Student: A cysteine sits at this site on the thiol peroxidase of Corynebacterium glutamicum. How does our 87-residue minibinder meet it?

The target sequence is MAKTHFQGNETATSGELPQVGDNLAEFNLVNTELGEVSSKDFQGRKLVLNIFPSVDTGVCATSVRKFNEAAASLENTTVLCISKDLPFALGRFCSAEGIENVTPVSAFRSTFGEDNGIVLEGSPLKGLLARSVIVVDENGKVAYTQLVDEISTEPDYDAALAALN

The starting binder is GKVYKYTYAQLFVFLVFLNYKYGKVNDKIYEDYWEAVENKDEKYKGEVEGIVYYYKDDYFYVEAKDEKYEDELENLVEEFKNILNSI

Co-folded model of the target and the binder:
């Protein structure tokens, strides 16, 4: 179990993020058109997994917008924005409001959170995904991870993007 | 009484919060929420501990079942607002 904080109060996650060099666990997530998004779809591509509790909130929304902006200049990279929100909620948030360069995906019917050790075990957010980032290289190997220490704060965008090199 | 309006995602987090407070939000409640959104079911009403929530016009609305729950709902909504501002 790893630890993060909500409003300065320590809370545990369900396990640990993968280590740099690990193969990322296979996943199946749902896009805003109710289509399946499988880890197998990204063979040969780099991934940035931007993970957060819920999209219609300030810090989560900012992280989606900032990664969307950065993604416009990335080569051979897919950015997935992942939460347990329903696909319908993600679609509503991202509908023509300038979110075109990242892929919002829902983990609501998936073990993705458990498989990566990022399900919150306590606080009013129990069961949602801890704020975290996973970067995966084109060979499917984890290149970078961050469990954000305080859920109320933004991830380290520069560190995540630097890991794409 | 007073009626509170939430997006789909905000209502989902509200149900997560109610489960934290009461331990009475289960998989069926989440499935019913999901089904109401998918089908745009304006006849759908859910209830947890005297707190009623329902779908209308692409939003969810939350209100007390009756007058005796109004003060508690107001306190819950105030606490929830703090939570939403923190994520």
């Amino acid at each position: 179990m790893a630890k993060t904080h909500f409003q300065g109060n320590e809370t545990a996650t369900s396990g640990e993020l993968p280590q740099v060099g690990d193969n990322l666990a296979e996943f199946n997530l749902v896009n805003t058109e109710l289509g399946e998004v499988s880890s197998k779809d990204f063979q040969g591509r780099k991934l940035v997994l931007n993970i957060f509790p819920s999209v219609d909130t300030g810090v989560c929304a900012t992280s989606v917008r900032k990664f969307n902006e950065a993604a416009a200049s990335l080569e051979n990279t897919t950015v997935l924005c992942i939460s347990k929100d329903l696909p319908f909620a993600l679609g509503r948030f991202c509908s023509a409001e300038g979110i075109e360069n990242v892929t919002p995906v829902s983990a609501f019917r998936s073990t993705f959170g458990e498989d990566n050790g990022i399900v919150l075990e306590g606080s009013p957010l129990k069961g949602l995904l801890a704020r975290s980032v996973i970067v995966v290289d084109e060979n499917g190997k984890v290149a970078y991870t961050q469990l954000v220490d305080e859920i109320s704060t933004e991830p380290d965008y520069d560190a995540a993007l630097a890991a794409l090199n | 009484g007073k009626v509170y309006k939430y997006t789909y995602a905000q209502l989902f987090v509200f149900l997560v919060f109610l489960n934290y407070k009461y331990g009475k939000v289960n998989d069926k409640i989440y499935e019913d929420y999901w089904e109401a959104v998918e089908n745009k079911d304006e006849k759908y009403k859910g209830e947890v501990e005297g707190i009623v929530y329902y779908y209308k016009d692409d939003y969810f609305y939350v209100e007390a079942k009756d007058e005796k729950y109004e003060d508690e709902l107001e306190n819950l909504v105030e606490e929830f607002k703090n939570i939403l501002n923190s994520i």

Tutor: The binder's last residue, I87, hydrogen-bonds backbone to backbone with that cysteine, C60. The binder's first helix lies against target D56 and L128, and its second against L86 and F88. All structures and effects on binding here are computed, not measured. Each mutant is compared with the parent, meaning the best design so far.

Student: What does Q to N at binder position 10 do?

Tutor: It is predicted to boost binding, and the mutant becomes the parent. The shorter amide, in the first helix, keeps its hydrogen bond to the target's D56 backbone but stops packing against that residue. Binder W34 and N82 gain contacts with target F88 and Q7, respectively, which may contribute.

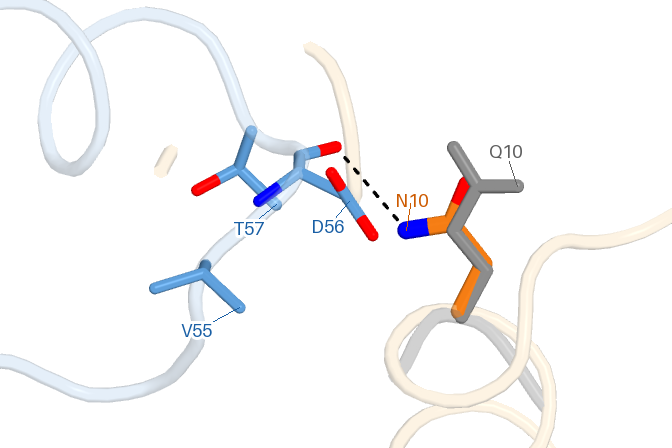
Q to N at position 10 beside target D56, with the old side chain gray, the new one orange and target residues blue. Here and below, any dashes link polar atoms that lie close in one sampled model; a bond that most other predictions lack is treated as absent in the text.

Student: And N to R at position 10?

Tutor: The modelled interaction gets much weaker. Arginine forms a salt bridge with target D56, but the backbone hydrogen bond disappears, as does binder A9's packing there. A compact amide seems to suit this spot better than a long, charged group.

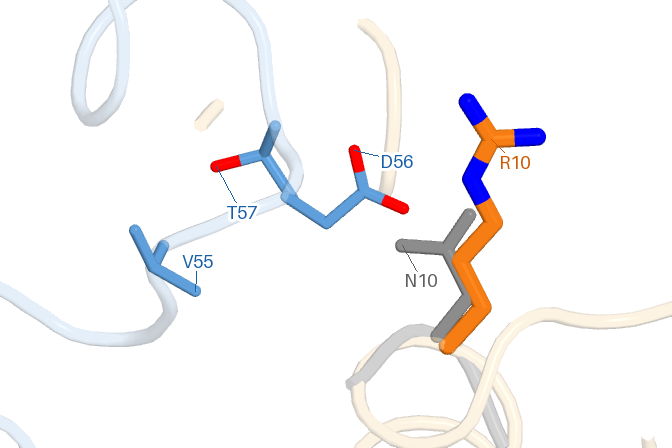
N to R at position 10, near target V55, D56 and T57.

Student: What about Y to W at position 8?

Tutor: It underperforms in silico. The larger ring, on the first helix, still rests on target F88 and A89 and also reaches R92, while binder N82 loses a hydrogen bond to target Q7. Touching more of the target need not help.

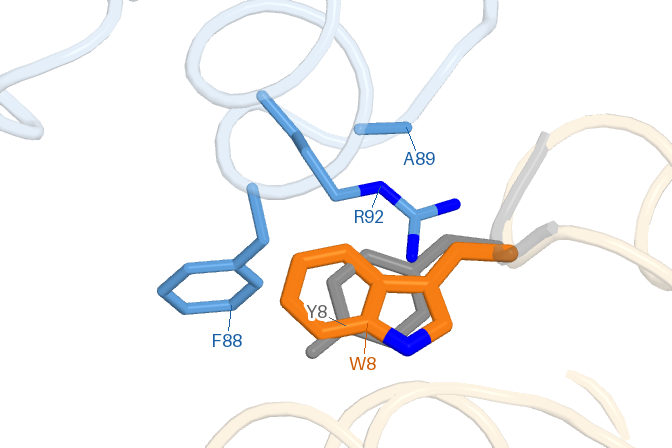
Y to W at position 8, with target F88, A89 and R92.

Student: Suppose we combine N to Q at position 10 with E to K at position 38?

Tutor: Predicted binding is about unchanged. Glutamine keeps the hydrogen bond to target D56 and packs there again, while lysine, in the second helix, leans on target F88 as glutamate does. Either amide is tolerated in this setting, and the parent stays.

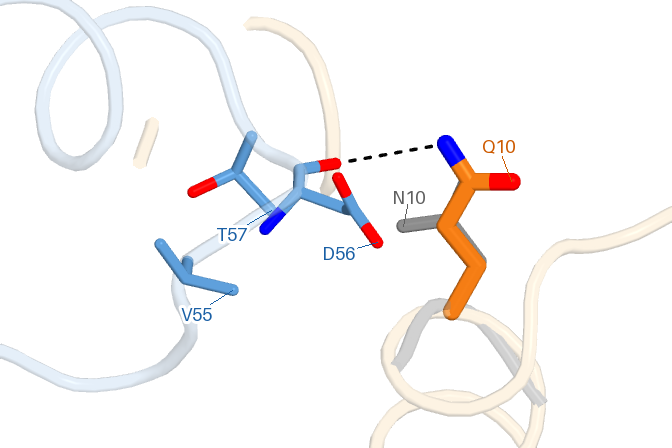
N to Q at position 10, beside target D56 and T57.

Student: How about N to D at position 19 with Y to L at position 55?

Tutor: That pair scores far below the parent. Neither position holds a steady target contact before or after, yet binder Y8 loses target F88 and A89, and binder V13 loses target L128. The effect may travel indirectly through the binder's fold.

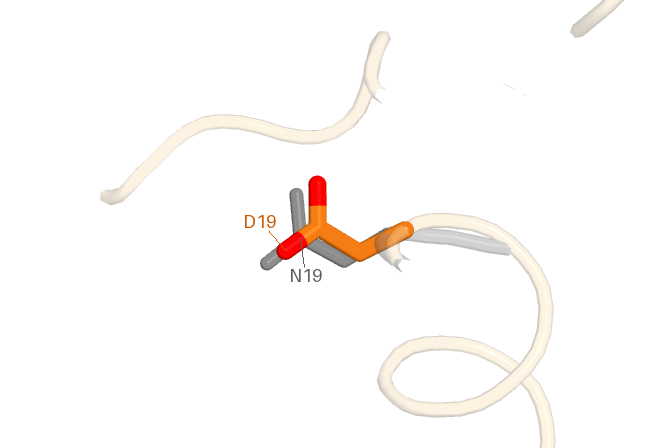
N to D at position 19, with no target residue near enough to draw.

Student: And Y to D at position 8 with W to Y at position 34?

Tutor: The mutant roughly ties with the parent and is not kept. Aspartate gives up target F88 for a salt bridge to R92, but sits near the target's likewise negative D56. Tyrosine, in the second helix, retains the hydrophobic target patch of L86, F88 and F108 while losing R109. Gains and losses may cancel.

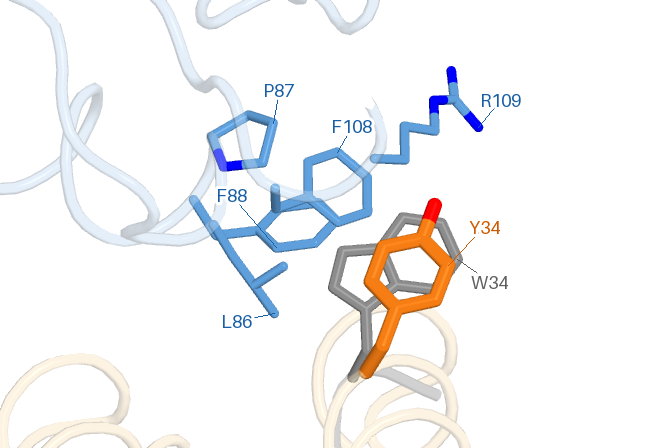
W to Y at position 34, among target L86, F88, F108 and R109.

Student: What happens with T to N at position 7 and Y to D at position 59?

Tutor: Together they are predicted to diminish binding sharply. In the parent, T7 hydrogen-bonds to target D56, and Y59, on a strand, to target R92. The mutant cannot be placed reliably, and neither substitution can be singled out.

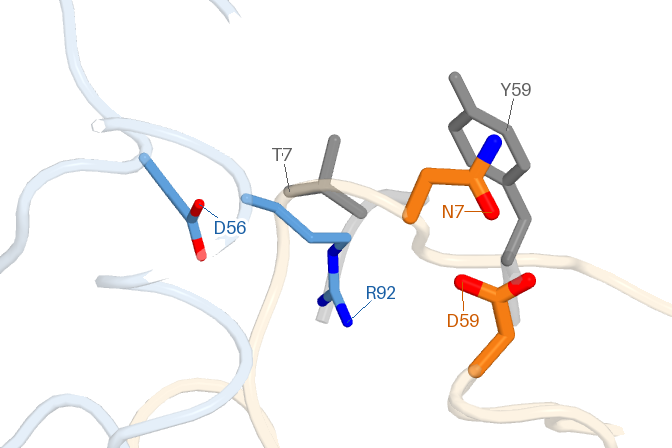
T to N at position 7 and Y to D at position 59, with target D56 and R92.

Student: And F to K at position 12 with Y to M at position 33?

Tutor: This underperforms badly in silico, with no dependable docking arrangement. The parent's F12 lies against target K84, D85 and L128, and its Y33 against target L86. A lysine beside K84 might be repelled, but the pair leaves that unproven.

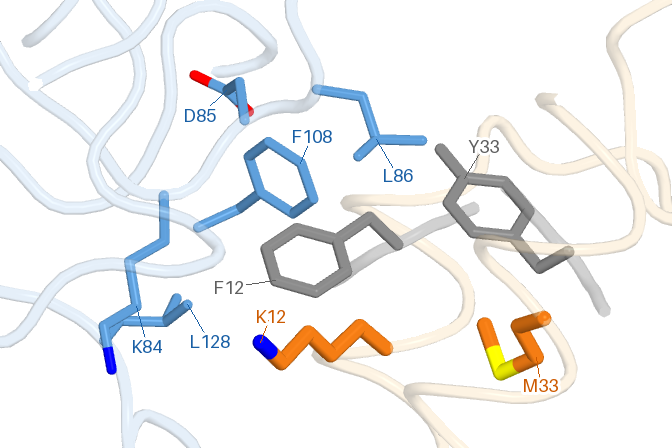
F to K at position 12 and Y to M at position 33, near target K84, L86 and L128.

Student: What of W to Y at position 34 with E to K at position 38?

Tutor: The modelled interaction holds about steady, so the parent remains. Tyrosine covers target L86, F88 and F108 and replaces packing on R109 with a hydrogen bond. Lysine maintains the contact with target F88. The smaller aromatic appears sufficient.

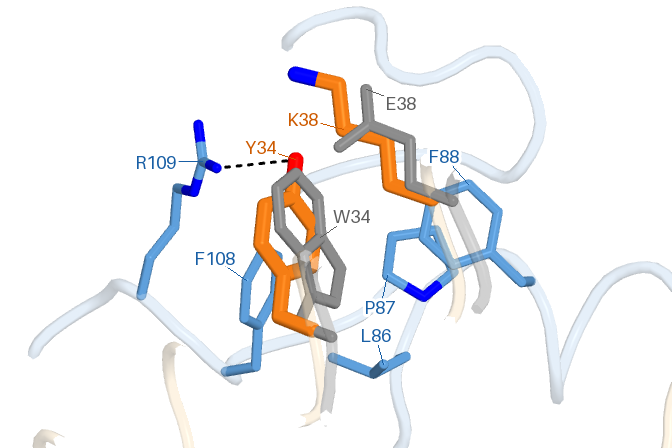
W to Y at position 34 and E to K at position 38, facing target L86, F88, F108 and R109.

Student: How does I to T at position 87 fare?

Tutor: Predicted binding falls steeply. The parent's isoleucine nestles among target F6, P53, T57, L125 and I151, while its backbone bonds to T57, V59, C60 and R131. With threonine, the binder's placement becomes uncertain. A smaller, polar side chain probably fills this largely hydrophobic pocket poorly.

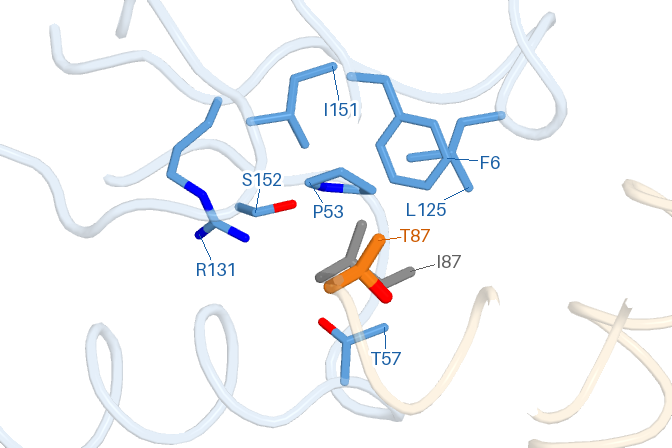
I to T at position 87, amid target F6, P53, T57, L125 and I151.

Student: And E to Y at position 38?

Tutor: It scores about level with the parent and is set aside. Tyrosine takes over glutamate's contact with target F88, while binder W34 loses its own, so the ring may simply redistribute packing.

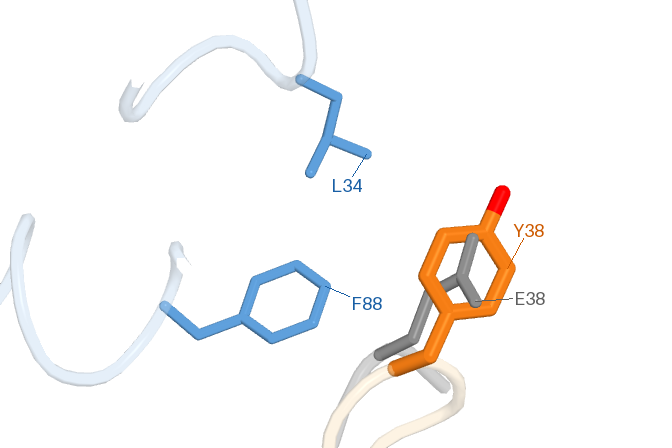
E to Y at position 38, beside target L34 and F88.

Student: What about T to N at position 7, V to Y at position 13 and I to M at position 83?

Tutor: The modelled interaction becomes far weaker, and its geometry is unreliable. In the parent, these residues meet target D56, L128, and F6 with P124, respectively. Tyrosine could crowd valine's place, although the position 7 substitution also appears in an earlier poor mutant.

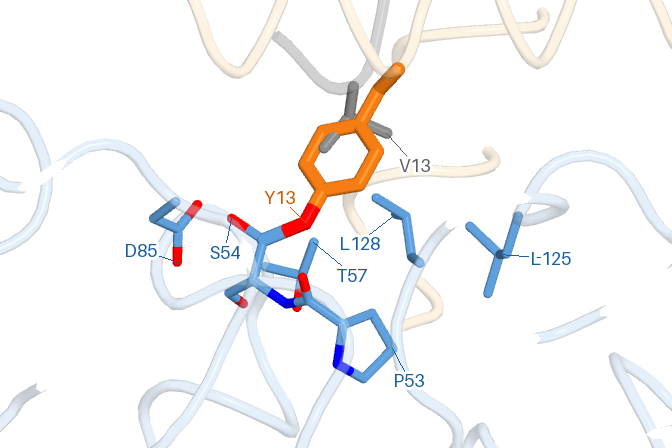
V to Y at position 13, near target P53, T57, L125 and L128.

Student: And Y to V at position 20, S to Q at position 86 and I to A at position 87?

Tutor: These score far below the parent, leaving the new contacts unclear. The parent's Y20 covers target S123 and P124, and its S86 hydrogen-bonds to target Q7. Alanine probably underfills isoleucine's pocket, but all three could contribute.

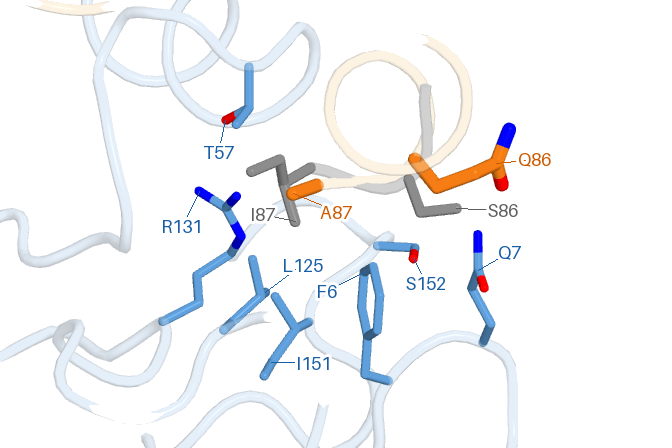
I to A at position 87 and S to Q at position 86, with target F6, Q7 and L125.

Student: Suppose we make W to Y at position 34, I to M at position 83 and I to N at position 87?

Tutor: Binding is predicted to diminish greatly, and no trustworthy arrangement emerges. Tyrosine at 34 is tolerated elsewhere, so suspicion falls on replacing the two isoleucines that touch target F6, especially with polar asparagine at 87.

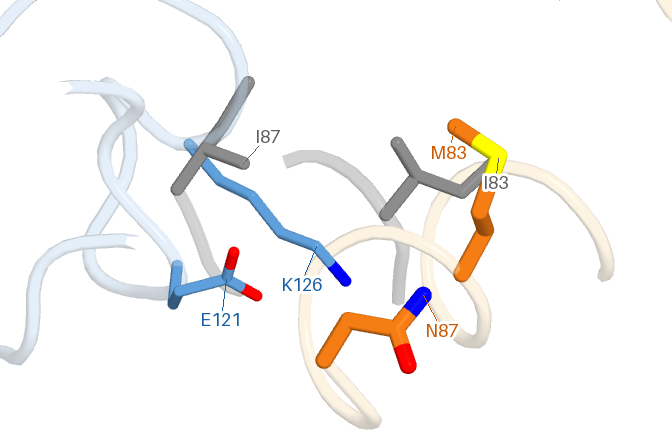
I to N at position 87 and I to M at position 83, with the old binder overlaid on the new pose and target E121 and K126 drawn.

Student: What about Y to D at position 8, Y to L at position 33 and W to Y at position 34?

Tutor: This mutant outperforms the parent in silico and replaces it. Aspartate, though near target D56, forms a salt bridge with R92 and a hydrogen bond to the A89 backbone. Binder Y34 spreads over target L86, P87, F88 and F108. Only the leucine distinguishes this from the earlier neutral pair, so it makes the difference in this combination. Yet it merely grazes target L86, where the old tyrosine packs, so its own contacts do not explain why.

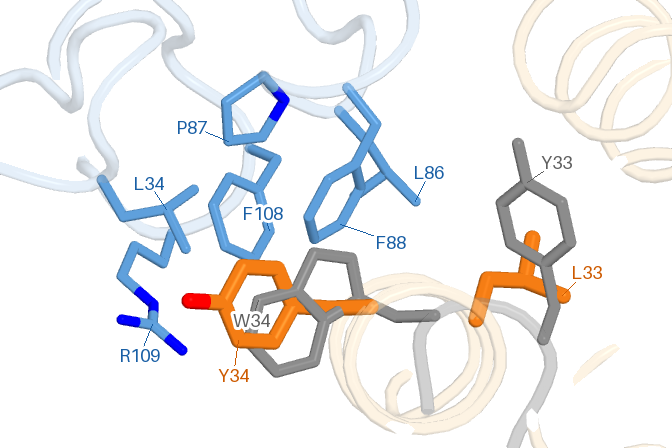
W to Y at position 34 and Y to L at position 33, by target L86, P87, F88 and F108.

Student: And F to L at position 12 with D to G at position 58?

Tutor: The modelled interaction gets stronger, and both substitutions are carried forward. Leucine loses phenylalanine's packing on target L128 and only brushes K84. Loop position 58 has no lasting target contact either way, while binder Y20 gains target K126. The binder may settle differently, but the cause is unclear.

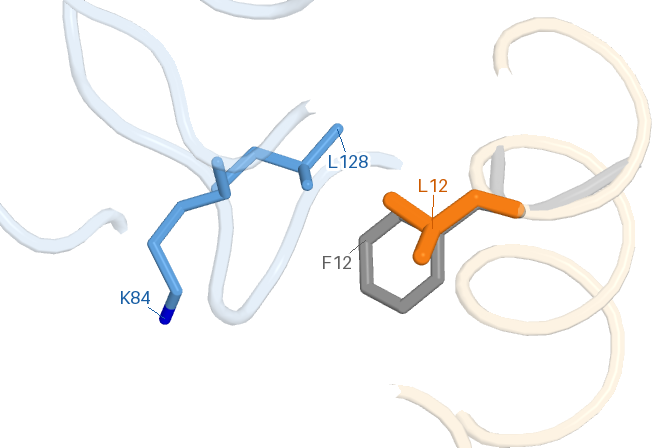
F to L at position 12, near target K84 and L128.

Student: What does V to I at position 37 do?

Tutor: It makes little predicted difference and is not adopted. Both second-helix side chains touch target F88. With isoleucine, binder D8 loses its salt bridge to target R92, and binder Y34 loses target L86, without evident cost.

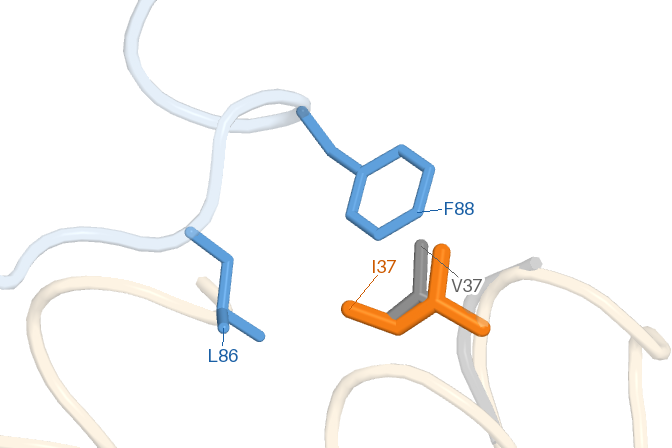
V to I at position 37, beside target L86 and F88.

Student: And E to K at position 38 alone?

Tutor: It performs much like the parent in silico, which stays. Glutamate only skims target L34 and F88, whereas lysine rests against F88. Charge seems unimportant here.

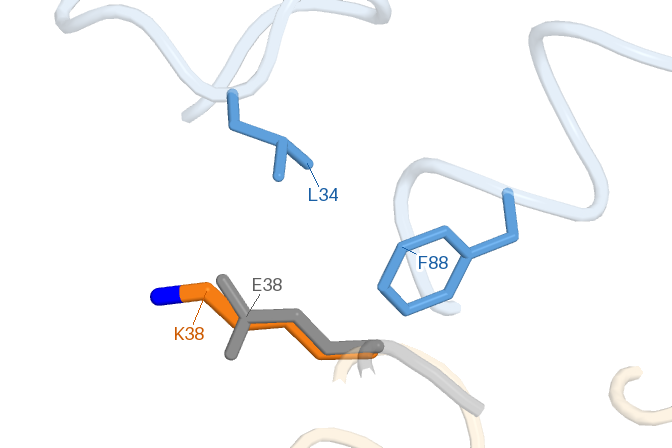
E to K at position 38, with target L34 and F88.

Student: How about D to Y at position 8 with N to Q at position 10?

Tutor: That is predicted to diminish binding severely. Tyrosine cannot make aspartate's salt bridge to target R92, and the mutant's position is too uncertain to tell whether the bonds to the target's A89 and D56 backbones survive. Both restored residues belong to the starting design, so their effect apparently depends on the surrounding sequence.

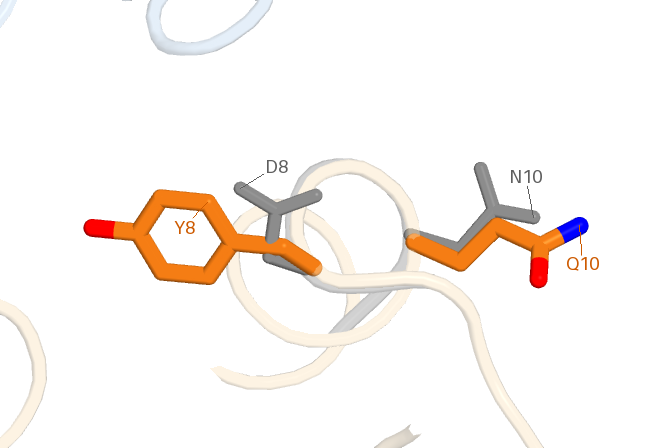
D to Y at position 8 and N to Q at position 10, with the old binder overlaid on the new pose.

Student: Which design comes out best overall?

Tutor: The one carrying D8, N10, L12, L33, Y34 and G58. It far outperforms the start in silico, with a confidently predicted interface.

Its sequence is GKVYKYTDANLLVFLVFLNYKYGKVNDKIYEDLYEAVENKDEKYKGEVEGIVYYYKDGYFYVEAKDEKYEDELENLVEEFKNILNSI

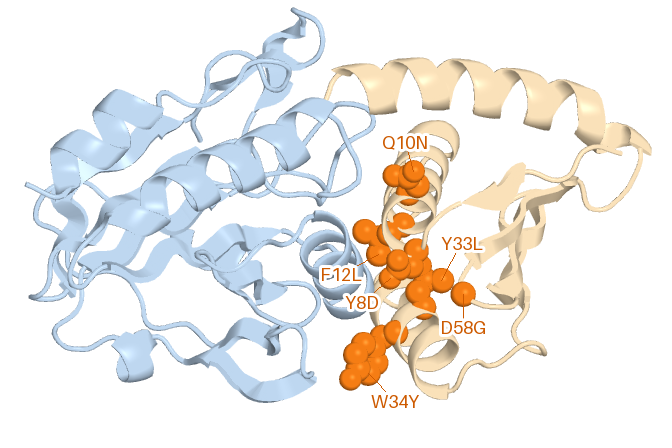
The final complex, with the target pale blue, the binder pale orange and side chains that differ from the start as orange spheres.

Student: So what does this target want from a binder?

Tutor: The predictions favor a terminal isoleucine at 87, its side chain in the hydrophobic pocket and its backbone against target V59 and C60. Around target D56, A89 and R92, they favor compact polar residues: binder T7, D8 and N10. An aromatic at 34 covers the target's L86, F88 and F108, with leucine preferred alongside at 33. Binder V13, V16, Y20 and I83 supply further packing, though none is tested alone, and position 38 tolerates either charge or a ring. The predictions argue against small or polar residues at 87, arginine at 10 and tryptophan at 8, and against assuming that residues outside the interface can be changed freely.